The target is an Spx/MgsR family RNA polymerase-binding regulatory protein.

Target sequence: MTTTIYGIPNCQTVQKALKWLDNNNIAYTFWDYKKLGIDKSHLEKWCNMHTWQKVLNQSGMMWRKASPEAKEKVIDQASAIEYMITTPTSIKRPIIESDSKIVIGFNPESYATIFG

Starting minibinder sequence: ESAAEQLRRKLLDNLEAFQPNPDDPNYDYEEDIAEFERRTRREIRRYARRLTRRELRELEREGREFLRDARELVRELQ

Predicted structure:
């Protein structure tokens, strides 16, 4: 079982998820996508599994402060992925990949089902 | 990079890290706002002795603007 958790280290929700994984003795790799970026193939996989609207955070501060011009360009999966590549902090966090499962956000009930 | 530039970057990093989660029914908006405010205050305090009075006033104003923006966002999501 290979588990990767994506996000940024100073986000409170990411910290809660990491603590949950640690407390439950789940081995994982943490991927800081602000520092390291995120490639198109990961974003495509996540958007195919969940929808681009679930992956892109349109309820966060980064979206709120984005220019009207940038917002207008985001109309489908392809344009959302282009936006998230250039603005990784707009990706919802955390995202967990474990085998074939992808979980967006911190949800202890979902985590318990996946790792239980 | 000056102390003022370093602090401004830290304040922006803190704002970027602020992510309310409206899809989580257990998300604690007040806790997240309180933590954001504490982080902002901590960074300003950390740099204060390395700033001029003008720089400190300017960056304190920027921090208050970011806190106001974060509070408005939370209000809109609730």

All structures and outcomes here are computed predictions, and none was measured in the lab.

The first mutant put serine in place of the binder's Glu16, a first-helix residue that formed a salt bridge with target Lys34 and rested against Met62. The swap was predicted to reduce affinity. Serine kept the Met62 contact and added target Thr89, but offered Lys34 only a hydrogen bond, probably a poor substitute for a charge pair.

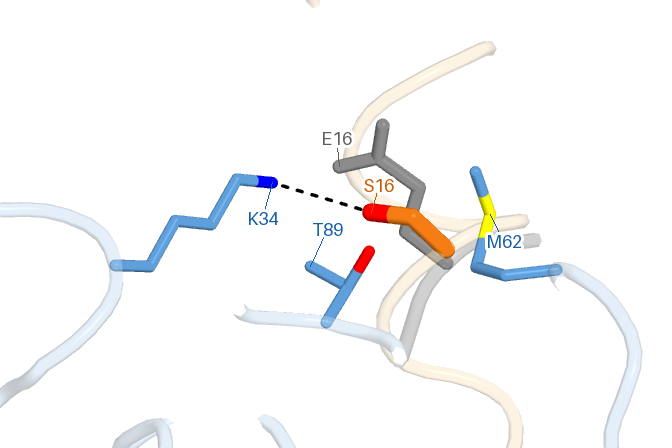
Serine (orange) in place of Glu16 (gray), with target Lys34, Met62 and Thr89 in blue. The close-ups each come from a single predicted structure, whose polar contacts are dashed; some don't hold up in repeat predictions, and the text doesn't count them.

Next came valine in place of Phe18, a binder loop residue that only grazed target Met61 and Arg93. Under this swap, predicted affinity went down. Valine grazed the same residues, but hydrogen bonds elsewhere to target Arg93 and Gln15 disappeared, so the larger ring may have helped hold the binder in shape.

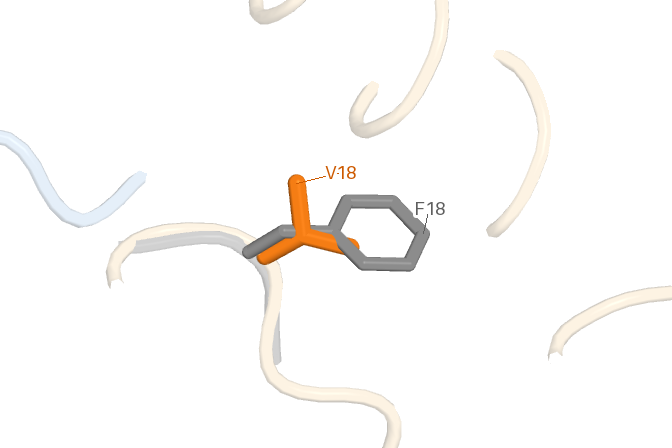
Valine in place of Phe18, with no target residue near enough to show.

In the binder's third helix, arginine went in place of Glu72, a salt-bridge partner of target Arg64. Here, modelled binding stayed about where it was. Although the swap brought positive charges together, it cost little, suggesting that this bridge was dispensable. The parent sequence, the best design so far, kept its glutamate.

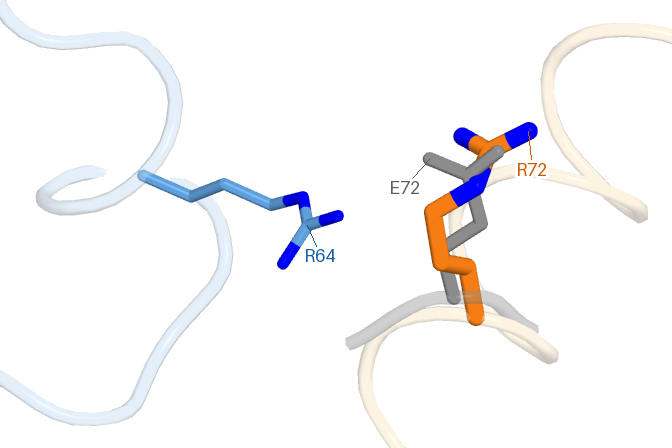
Arginine in place of Glu72, beside target Arg64.

Tyrosine was then tried in place of the binder's Leu73, which nestled against target Gly60, Met61 and Arg64. In the model, this was an affinity-reducing change. Tyrosine hydrogen-bonded to the backbone of target Ser59 but let go of Arg64, and distant contacts shifted too. The spot seemed to prefer a smaller, fully nonpolar side chain.

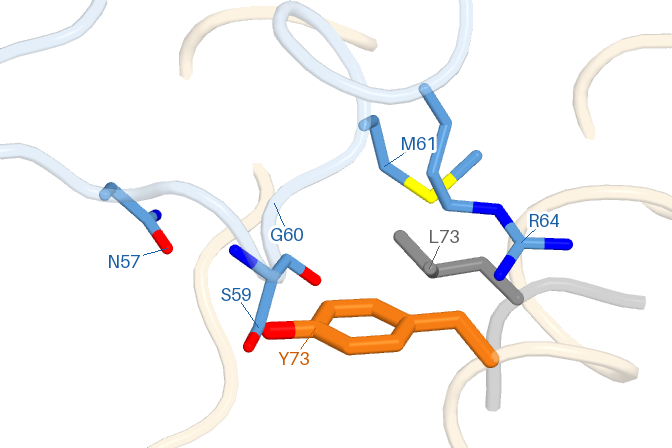
Tyrosine in place of Leu73, near target Ser59, Gly60, Met61 and Arg64.

A double mutant had arginine in place of second-helix Glu31, which paired with target Lys16, and asparagine in place of third-helix Phe66, which had no lasting target contact. With both swaps, predicted affinity went up, and this became the parent sequence. Arg31 found no stable partner, while Asn66 hydrogen-bonded to target Lys65. Binder Leu12 and Phe18 also settled against target Met62 and Met61, respectively. That nonpolar packing may have helped, but neither swap can be credited alone.

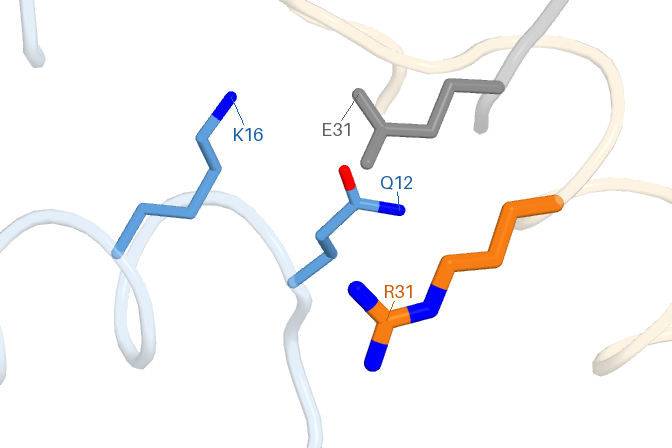
Arginine in place of Glu31, near target Gln12 and Lys16.

The binder's first helix then received leucine in place of Asn14, which made no consistent contact with the target. Computed binding stayed roughly where it was, and the swap was not kept. Leucine did not engage the target either, which probably explains the indifference.

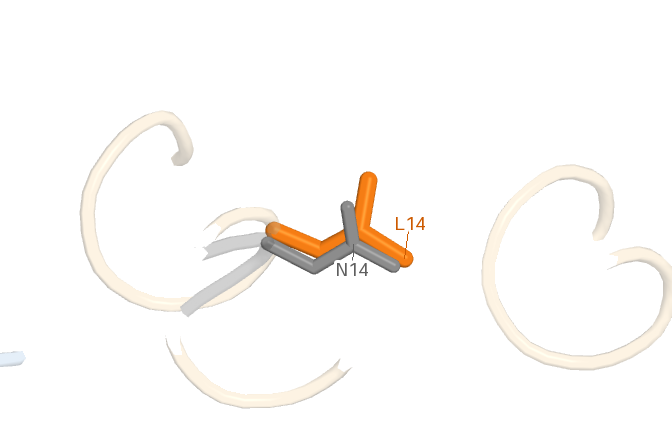
Leucine in place of Asn14, with no target residue close enough to draw.

Arginine went in place of Gln19, a binder loop residue that hydrogen-bonded to target Thr13, Asn57 and the backbone of Arg93. This was predicted to be a strongly affinity-reducing change. No reliable bound arrangement emerged, so the new contacts are unknown. A long, positive side chain plausibly fitted badly in a snug polar site beside target Arg93.

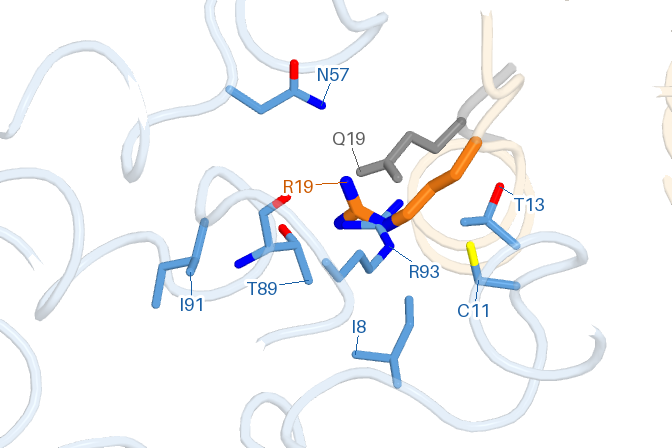
Arginine in place of Gln19, overlaid on the earlier design's pose near target Thr13, Asn57 and Arg93.

Further along the binder's loop came glutamate in place of Pro22, which by now had lost its hold on target Ser59. Under this swap, expected affinity rose, and Glu22 joined the parent sequence. It hydrogen-bonded to Ser59, while binder Asp23 and Asp32 gained salt bridges to target Lys92 and Lys16, respectively. Replacing the rigid proline with an acid may have seated the loop better on this positively charged surface.

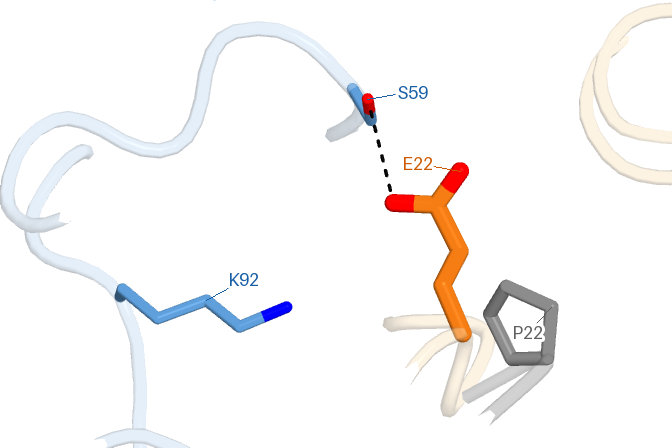
Glutamate in place of Pro22, near target Ser59 and Lys92.

The next mutant combined aspartate in place of Glu22, the partner of target Ser59, with lysine in place of Glu72, the partner of target Arg64. For this pair, predicted binding hardly moved, and neither swap was kept. Asp22 exchanged the hydrogen bond for a salt bridge to target Lys92, perhaps an even trade. Lys72 lay against Arg64 despite their like charges, echoing the earlier tolerance of arginine.

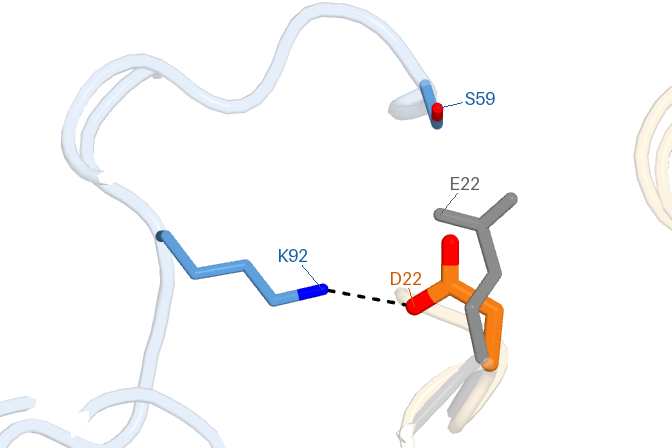
Aspartate in place of Glu22, near target Ser59 and Lys92.

Valine was tried in place of the binder's Gln19, which bonded to target Thr13 and Asn57 and leaned on Arg93. The modelled result was a large reduction in affinity. Valine kept the backbone bond to Thr13 and touched target Cys11, but lost Asn57 and Arg93. Together with the arginine result, this suggested that the site needed glutamine's reach and its neutral, hydrogen-bonding amide.

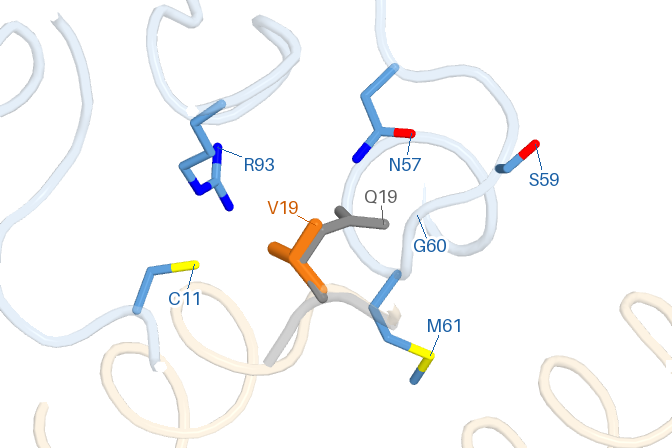
Valine in place of Gln19, near target Cys11, Asn57 and Arg93.

In the binder's second helix, alanine went in place of Asp32, which contacted target Gln12 and paired with Lys16. Predicted affinity held steady, and the parent sequence was unchanged. Alanine gave up those contacts, so either they mattered little or gains elsewhere, such as a bridge from binder Glu22 to target Lys92, compensated.

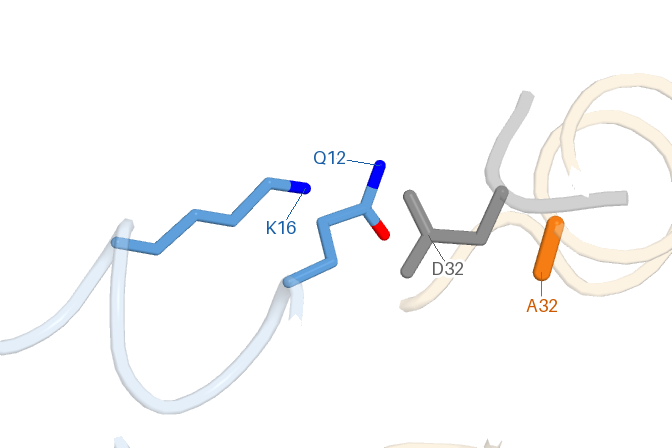
Alanine in place of Asp32, near target Gln12 and Lys16.

Then came serine in place of the binder's Asn14, which now just brushed target Asn10. With serine, computed binding got worse. The new residue had no persistent target contact, and binder Asp32 lost its bridge to target Lys16. The local contacts do not explain why serine hurt when leucine had not.

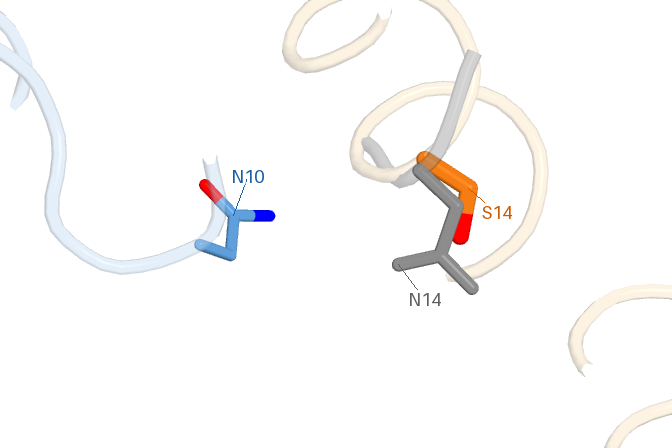
Serine in place of Asn14, near target Asn10.

Another mutant carried isoleucine in place of Glu16, still paired with target Lys34 and touching Met62. The prediction was an affinity-reducing change. Isoleucine lay against target Met62 and Thr89 and kept the backbone bond to Arg93, but offered Lys34 nothing. As with serine, the missing negative charge was the likely cost.

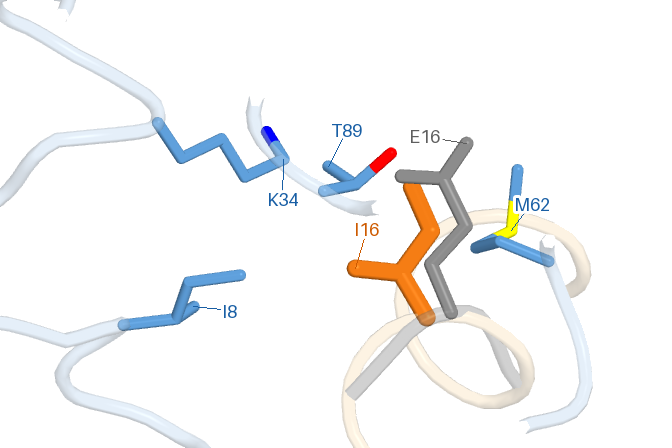
Isoleucine in place of Glu16, near target Lys34, Met62 and Thr89.

Leucine went in place of Ala70, on the binder's third helix and only just within reach of target Met61. Under this swap, modelled affinity went up, and Leu70 entered the parent sequence. The longer side chain pressed against Met61, probably covering more of its greasy surface. Binder Asn14 also gained a hydrogen bond to target Asn10.

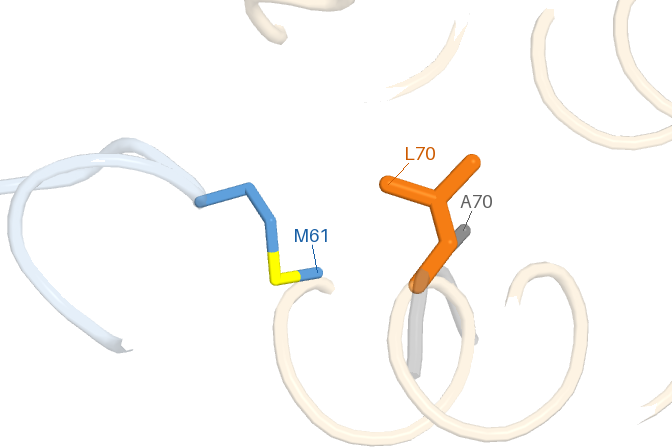
Leucine in place of Ala70, beside target Met61.

A further mutant paired asparagine in place of Asp23, which bridged to target Lys92 and contacted Gly105 and Asn107, with glutamine in place of Leu73, which covered target Gly60, Met61 and Arg64. Predicted binding got worse. Asn23 lost the salt bridge, while Gln73 kept its neighbours and bonded to the backbone of target Ser59. Binder Leu70 also slipped off Met61. Either the lost charge or the added polarity could have been responsible.

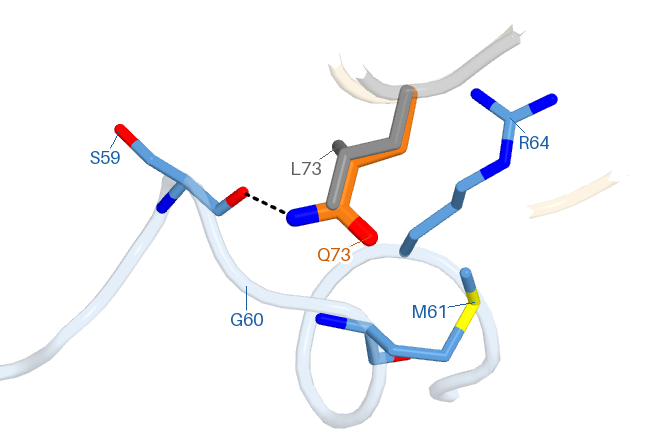
Glutamine in place of Leu73, near target Ser59, Gly60, Met61 and Arg64.

In the binder's loop, leucine went in place of Asp24, which sat against target Pro108. The swap was computed to be affinity-neutral and was not carried forward. Leucine shifted to target Asn107, perhaps trading one modest contact for another.

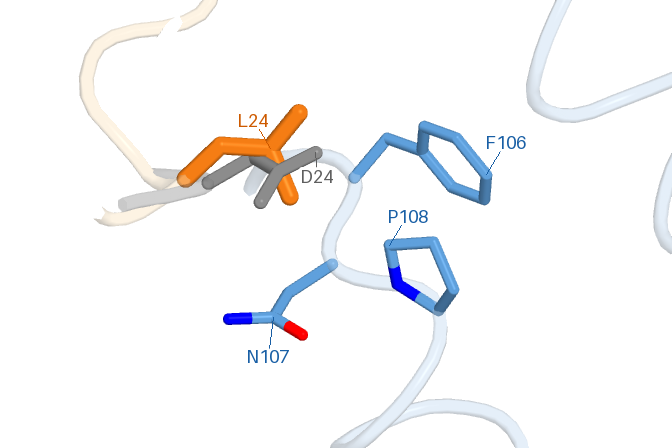
Leucine in place of Asp24, near target Phe106, Asn107 and Pro108.

Tyrosine was tested in place of the binder's Glu22, which hydrogen-bonded to target Ser59. With it, expected affinity fell. Tyrosine touched and hydrogen-bonded to both Ser59 and target Asn57, but binder Gln19 lost its own bond to Asn57. The bulky ring may have displaced a more valuable interaction.

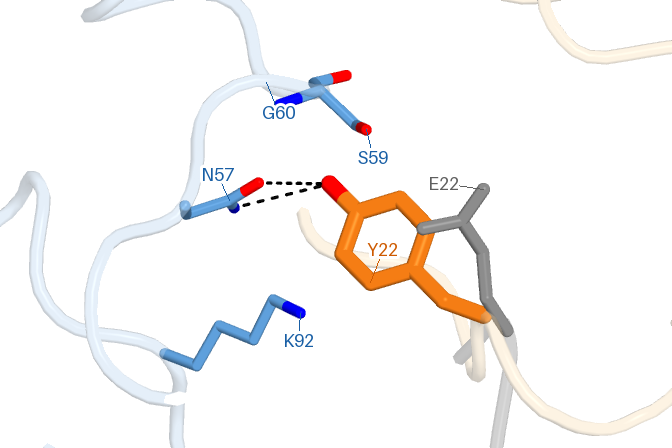
Tyrosine in place of Glu22, near target Asn57, Ser59, Gly60 and Lys92.

Valine went in place of Ala17, a first-helix binder residue tucked against target Asn10 and Cys11, with a backbone bond to Arg93. Here, predicted binding got much worse. Valine retained Asn10 and Arg93 but lost Cys11, and binder Arg39 came away from target Gln12. Those changes seem small for such a drop, though a branched side chain may have crowded a tight space.

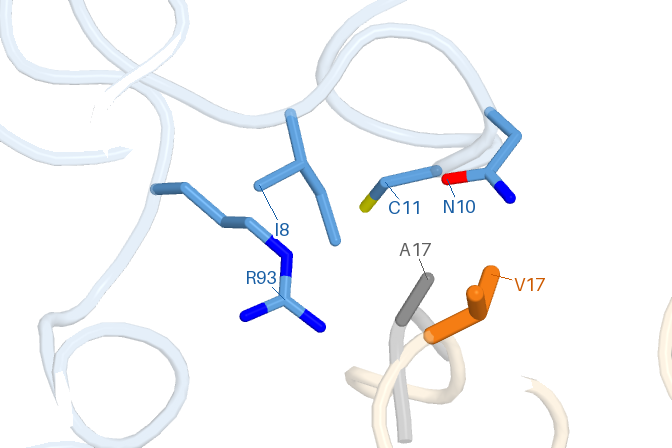
Valine in place of Ala17, near target Ile8, Asn10, Cys11 and Arg93.

The best design overall carried Glu22, Arg31, Asn66 and Leu70. It was predicted to bind far better than the starting minibinder, with a confidently modelled interface.

Final sequence: ESAAEQLRRKLLDNLEAFQPNEDDPNYDYERDIAEFERRTRREIRRYARRLTRRELRELEREGRENLRDLRELVRELQ

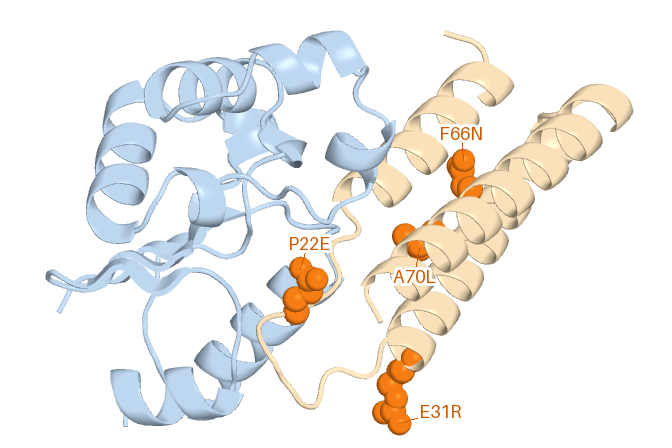
The final complex, with the target in pale blue, the binder in pale orange and the changed side chains as orange spheres.

For this target, the predictions favor a binder anchored by Ala17 and Gln19: a very small side chain against target Asn10 and Cys11, and a neutral amide reaching target Asn57 and Arg93. Around them, they favor acids at binder position 16, facing target Lys34, and at position 22 and possibly 23, near target Ser59 and Lys92. Leucines at binder positions 70 and 73 suit the nonpolar patch around target Met61. The binder's Phe18 is worth keeping despite its light contact, while Arg31 and Asn66 are supported only as a pair.

On the binder, the predictions argue against extra bulk at 17, arginine or valine at 19, tyrosine at 22 or 73, serine at 14 and loss of the charge at 16. Positions 24, 32 and 72 appear more forgiving, even where a swap breaks a salt bridge.